Design review of a minibinder against flagellar protein FlbD

The binder covered a surface of FlbD, from unclassified Eubacteriales, where strands and loops bearing leucine and isoleucine side chains adjoin a glutamate-rich helix. All structures and binding outcomes described here were computed, and none was measured.

Target sequence: MIELTKLNLEKFYMNSDLIEIIEQMPDTLITMTTGKKYYAIETPDEIIGEIKEYKKELIENTGELYVKKELKKPKNEDANKTKKRKSEE

Starting design, 85 residues: SNAMMAEKLMEVVLTMAARQFVRKGYDLNSPDADRVARDLMNEVLNRQSFNPYIPAVVIRRVRRELENYGPELAAEVKRMARAMQ

At the start, binder Lys8, Leu9 and Ile54 lay against target Leu9, and binder Val12, Met16 and Gln48 against target Ile41. Binder Arg19 formed salt bridges with target Glu3 and Glu50, and binder Arg47 with target Glu46. In a binder loop, Asn51 and Tyr53 met target Leu7. A script chose the substitutions, making each candidate from the best design so far, called the template.

1. Q48M/N51T on the binder lowered predicted binding relative to the starting template. Binder Gln48, in helix 2, had rested on target Ile41, while binder Asn51 had hydrogen-bonded to the backbone of target Leu7. The shorter threonine may have been unable to reach that backbone, but the candidate could not be placed reliably, so its contacts were unknown. Neither substitution was kept.

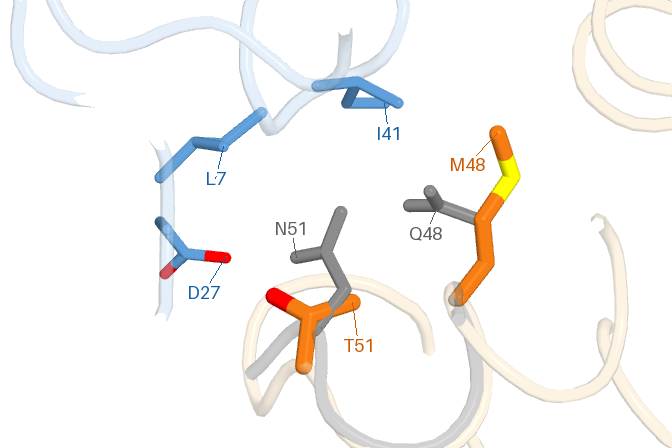
Q48M/N51T near target Leu7, Asp27 and Ile41, with old side chains in gray, new ones in orange and target residues in blue. Each close-up shows one of several predicted models, with close polar atoms joined by dashes; the text counts only contacts that most of the models share.

2. Against the template, K8Y/R47N was predicted to make a much poorer binder. Binder Lys8 had formed a salt bridge with target Glu10, and binder Arg47 had paired with target Glu46 while leaning on Thr43. No trustworthy arrangement of the complex emerged. Removing positive charges that faced acidic residues was a plausible cause, and the template stood.

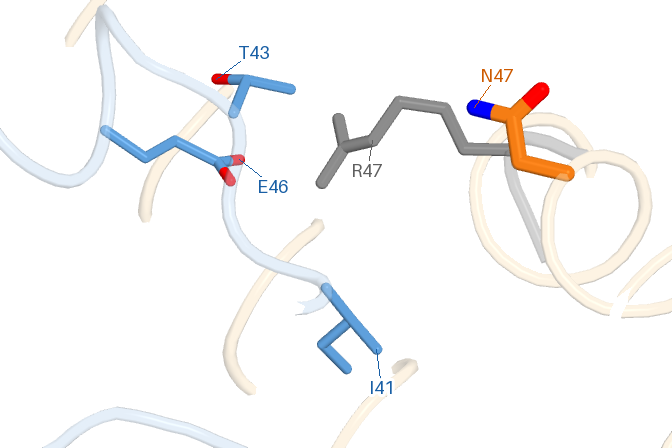
R47N with target Ile41, Thr43 and Glu46.

3. The computed effect of M16L/M84R on binding was favorable. In helix 1, binder Leu16 preserved methionine's packing against target Ile41 and Glu42. In helix 3, Arg84 formed a salt bridge with target Glu53, where Met84 had made no lasting contact. Binder Arg19 also settled against target Glu50, although Gln20 lost its hydrogen bond to target Glu46 and Gln48 left target Ile41. The added charge pairing may have helped, but neither substitution was tested alone. This candidate became the template.

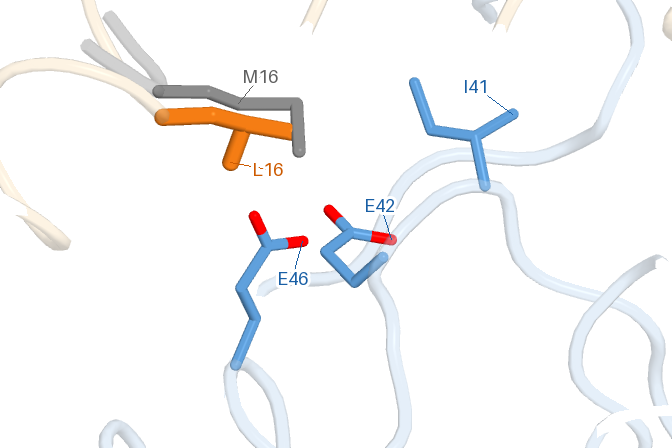
M16L with target Ile41, Glu42 and Glu46.

4. With R23Y/R47H, the modelled binder appeared to hold the target less tightly. Binder Arg23, in helix 1, had lain against target Asp45 and Gly49; tyrosine met Gly49 and Lys52. Binder His47 retained target Thr43 but lost the salt bridge to Glu46, as expected of a shorter, mostly neutral side chain. New links from binder Gln20 and Lys24 to target Asp45 apparently did not compensate, and the candidate was dropped.

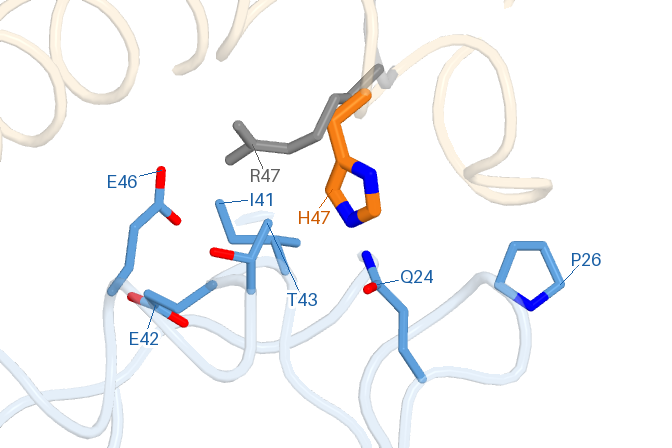
R47H with nearby target residues, including Ile41, Glu42, Thr43 and Glu46.

5. K8F/R19H on the binder brought predicted binding down from the template's level. Binder Phe8 rested on target Leu9 as lysine had. Binder His19, in helix 1, lay against target Glu46, Gly49 and Glu50 but lacked arginine's salt bridges to Glu3 and Glu50. Nearby binder residues gained contacts with the acidic helix, while Val12 lost target Ile41. The result suggested that packing could not replace charge pairing here. The template was unchanged.

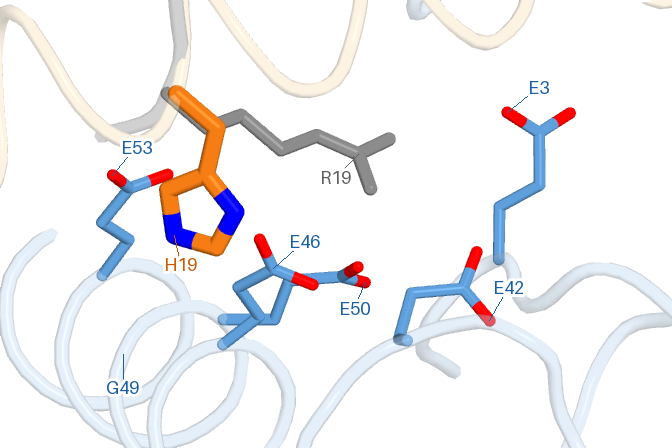
R19H among target Glu3, Glu42, Glu46, Gly49, Glu50 and Glu53.

6. Compared with the template, R23M/R47A was predicted to give a poorer binder. Binder Met23 stayed on the target helix, touching Glu46 and Gly49 in place of Asp45 and Gly49. Binder Ala47 lost both the packing against target Thr43 and the salt bridge to Glu46, and Val12 again left target Ile41. Loss of Arg47, shared with candidates 2 and 4, was the likeliest explanation. Both substitutions were discarded.

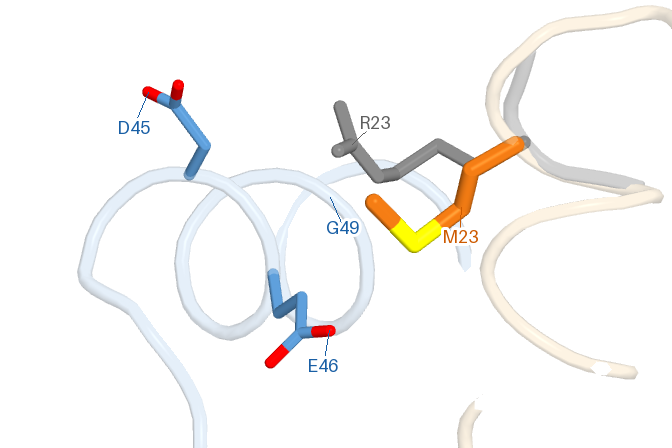
R23M with target Asp45, Glu46 and Gly49, the old binder overlaid on the new pose.

7. For V12T/F50G, the predicted effect on binding was favorable. Binder Val12, in helix 1, had packed against target Ile41, whereas the similarly sized but more polar threonine only grazed target Thr5, Leu9 and Ile41. Binder position 50, in helix 2, made no persistent target contact as either phenylalanine or glycine. These contacts did not explain the gain. Both substitutions passed into the template.

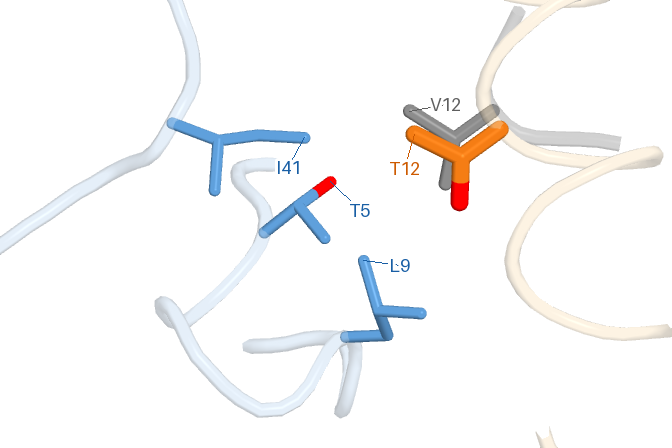
V12T with target Thr5, Leu9 and Ile41.

8. With M5Q/N51V, the binder was predicted to bind far less tightly. Binder Met5, in helix 1, had brushed target Asn8 and Leu9, and glutamine brushed only Leu9. Binder Val51, whose side chain cannot hydrogen-bond, lost the link to the target Leu7 backbone and lay marginally against target Asp27. The binder shifted on the target, perhaps because that link had positioned its loop. The template was retained.

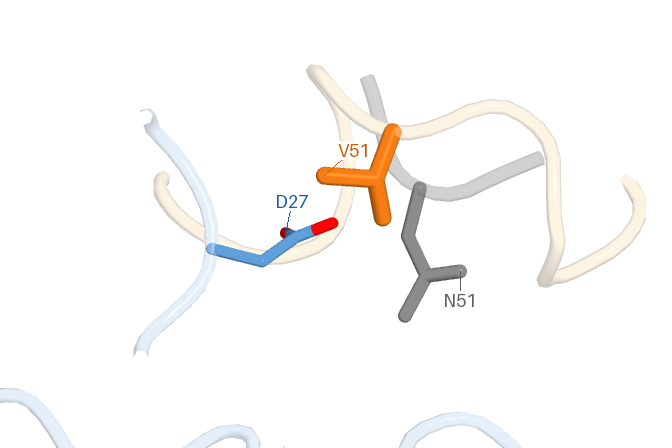
N51V with target Asp27, the old binder overlaid on the new pose.

9. T12V/L16R on the binder sent predicted binding sharply down. Binder Val12 regained its packing against target Ile41. Replacing leucine's contacts with target Ile41 and Glu42, binder Arg16 lay on Ile41, hydrogen-bonded to its backbone and paired with target Glu46. Binder Arg47 lost those same polar interactions, and Arg19 lost a salt bridge to target Glu42. Despite gains at binder Gln20 and Arg84, the new arginine seemed to do harm by competing for partners already engaged. Neither change was kept.

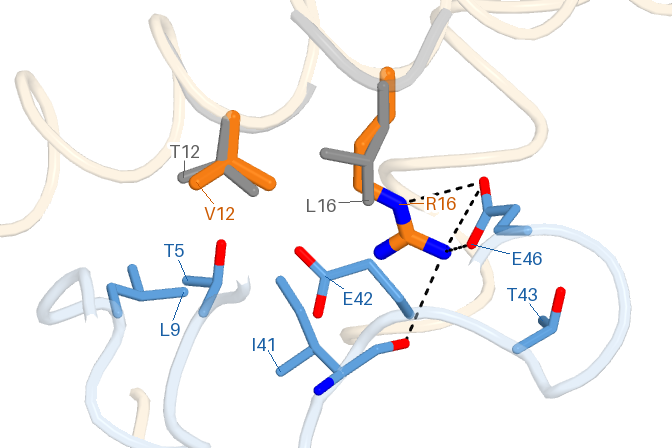
T12V/L16R with target Thr5, Leu9, Ile41, Glu42, Thr43 and Glu46.

10. Against the template, R47H/Q48W was predicted to leave a much poorer binder. Binder Arg47 had engaged the target Ile41 backbone, Thr43 and Glu46, while neighboring Gln48 rested on Ile41. The candidate's placement was too uncertain to assign contacts. Histidine probably could not reproduce arginine's reach and charge, and the bulky tryptophan may have added crowding. The candidate was set aside.

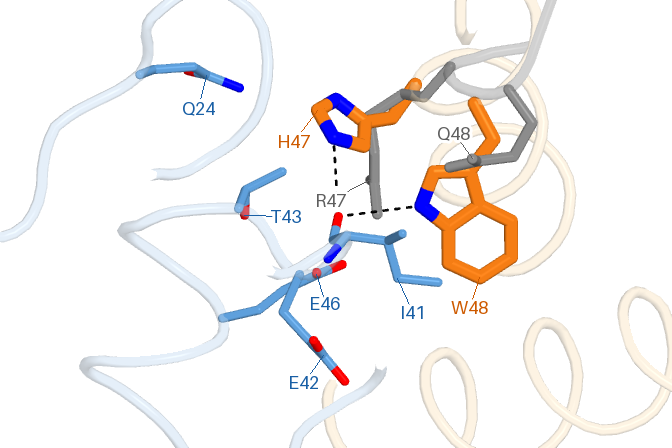
R47H/Q48W with target Gln24, Ile41, Glu42, Thr43 and Glu46.

11. The computed effect of R19N/R23E on binding was strongly unfavorable. Binder Arg19 had formed salt bridges with target Glu3, Glu42 and Glu50, whereas asparagine scarcely reached Glu50. Binder Glu23 kept target Gly49 but lost Asp45, and Arg47 lost its hydrogen bond to target Ile41. Removing positive charge and adding negative charge beside an acidic helix probably outweighed a regained hydrogen bond from binder Gln20 to target Glu46. The template stood.

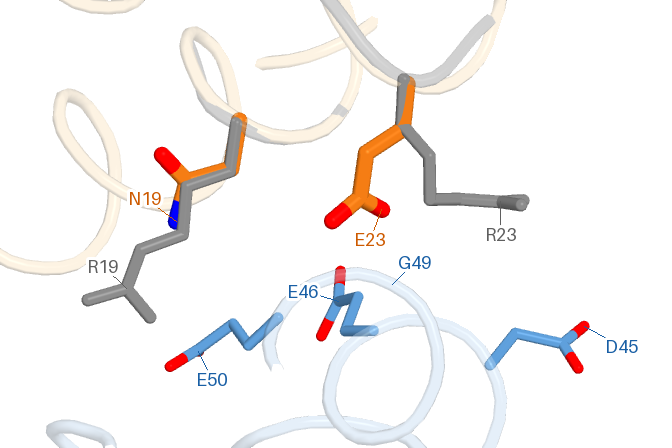
R19N/R23E with target Asp45, Glu46, Gly49 and Glu50, the old binder overlaid on the new pose.

12. With T12Y/N51M, the modelled binder appeared to bind much less tightly. Binder Thr12 had sat lightly beside target Thr5, Leu9 and Ile41, and Asn51 had held the target Leu7 backbone. No dependable binding geometry was obtained. Tyrosine may have been too large for its site, and methionine lacks asparagine's hydrogen-bonding amide, so either could have been responsible. Neither was carried forward.

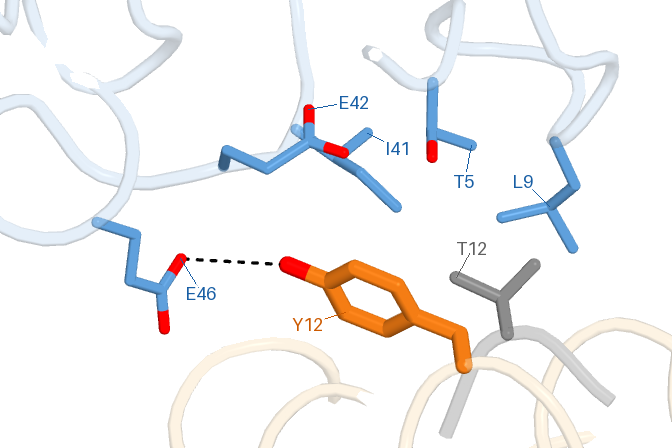
T12Y with target Thr5, Leu9, Ile41, Glu42 and Glu46.

13. E11D/V22I on the binder raised predicted binding above the template's. Both positions lay in helix 1, and neither had touched the target consistently. Binder Asp11 now formed a salt bridge with target Lys11, a basic residue on this largely acidic surface, while Ile22 remained without a stable partner. Binder Gln20 also regained its hydrogen bond to target Glu46. Either polar contact may have contributed, though an indirect effect of isoleucine could not be excluded. The pair joined the template.

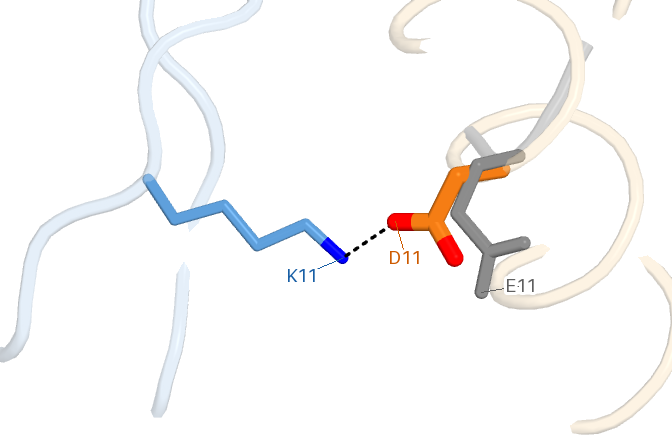
E11D on the binder with target Lys11.

14. Relative to the template, M5W/N51D was predicted to produce a far poorer binder. Binder Trp5 packed against target Asn8 and Leu9, which methionine had only skimmed. Binder Asp51, however, lost the backbone hydrogen bond and made only glancing contact with target Leu7, and the binder moved. Aspartate resembles asparagine in shape but is charged and lacks its side-chain hydrogen-bond donor, suggesting that the amide mattered, although tryptophan could also have caused the movement. The candidate was dropped.

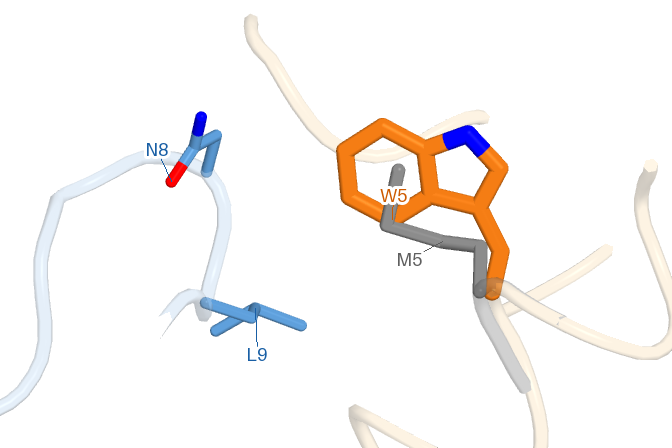
M5W with target Asn8 and Leu9, the old binder overlaid on the new pose.

15. Q20S/V44I had a favorable predicted effect on binding. Binder Gln20 had packed against and hydrogen-bonded to target Glu46, which the smaller serine hardly reached. Binder Ile44, in helix 2, just touched the same glutamate, where valine had made no regular contact. Binder Asp11 lost its salt bridge to target Lys11. The contacts offered no clear reason for the improvement. This candidate became the template.

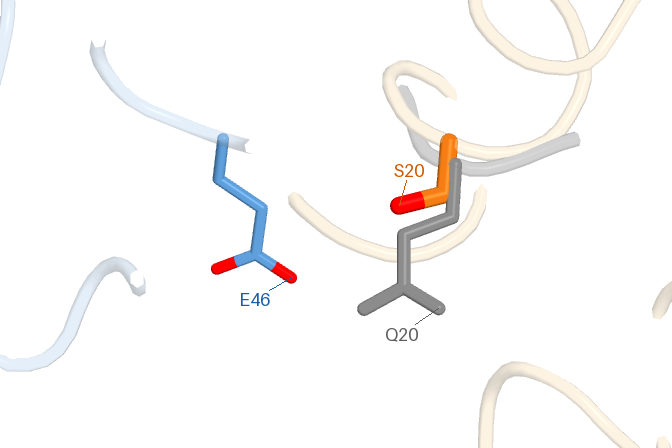
Q20S with target Glu46.

16. With L16H/Q85K, the binder was expected to bind far less tightly. Binder His16 kept leucine's packing against target Ile41 and Glu42 and added a hydrogen bond to Glu42, while terminal position 85 had no settled contact before or after. The binder shifted: Arg19 lost its packing and Arg84 its salt bridge, both with target Glu50, and Arg47 lost the target Ile41 backbone. As in candidate 9, a polar residue at position 16 seemed to gain contacts at its neighbors' expense. The template was retained.

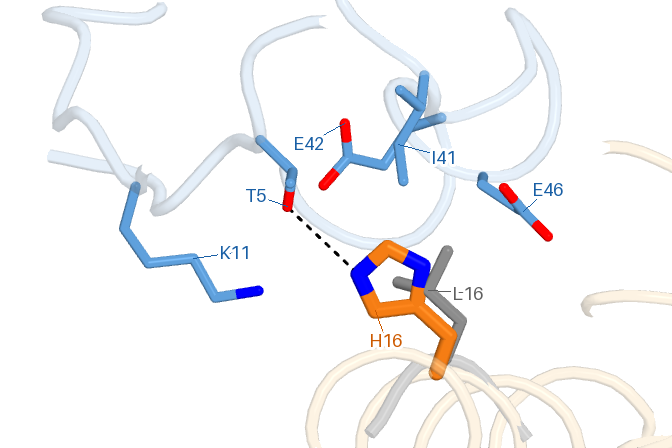
L16H with target Thr5, Lys11, Ile41, Glu42 and Glu46.

Candidate 15 was the best design overall, carrying E11D/V12T/M16L/Q20S/V22I/V44I/F50G/M84R. It was predicted to bind far better than the starting design, and its interface was modelled with confidence.

Final sequence: SNAMMAEKLMDTVLTLAARSFIRKGYDLNSPDADRVARDLMNEILNRQSGNPYIPAVVIRRVRRELENYGPELAAEVKRMARARQ

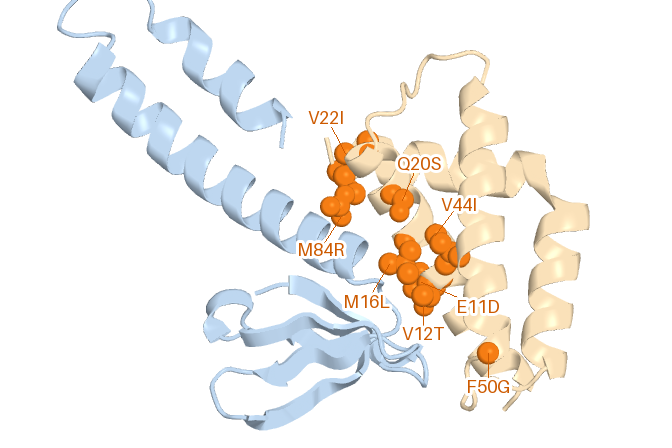
The final complex, with the target in pale blue, the binder in pale orange and side chains that differ from the start as orange spheres.

Because substitutions always came in pairs, preferences at single positions remained inferences. On the target's acidic surface, the predictions favored long, positively charged side chains. In the final design, binder Arg19 paired with target Glu3, Glu42 and Glu50, Arg47 engaged target Glu46, Thr43 and the Ile41 backbone, and Arg84 paired with target Glu50. Binder Arg23 rested on target Glu46, though its own importance was unclear, since it was only replaced together with Arg19 or Arg47.

Beside these charges, the predictions favored nonpolar leucine at binder position 16, against target Ile41 and Glu42, and a small residue at position 12, where threonine ultimately hydrogen-bonded to target Lys11. They also favored the amide of binder Asn51 at the target Leu7 backbone, with binder Lys8, Leu9, Tyr53 and Ile54 covering the target from Leu7 to Glu10. They disfavored every candidate that replaced binder Arg19, Arg47 or Asn51, or that put arginine or histidine at position 16, even when new contacts formed in exchange.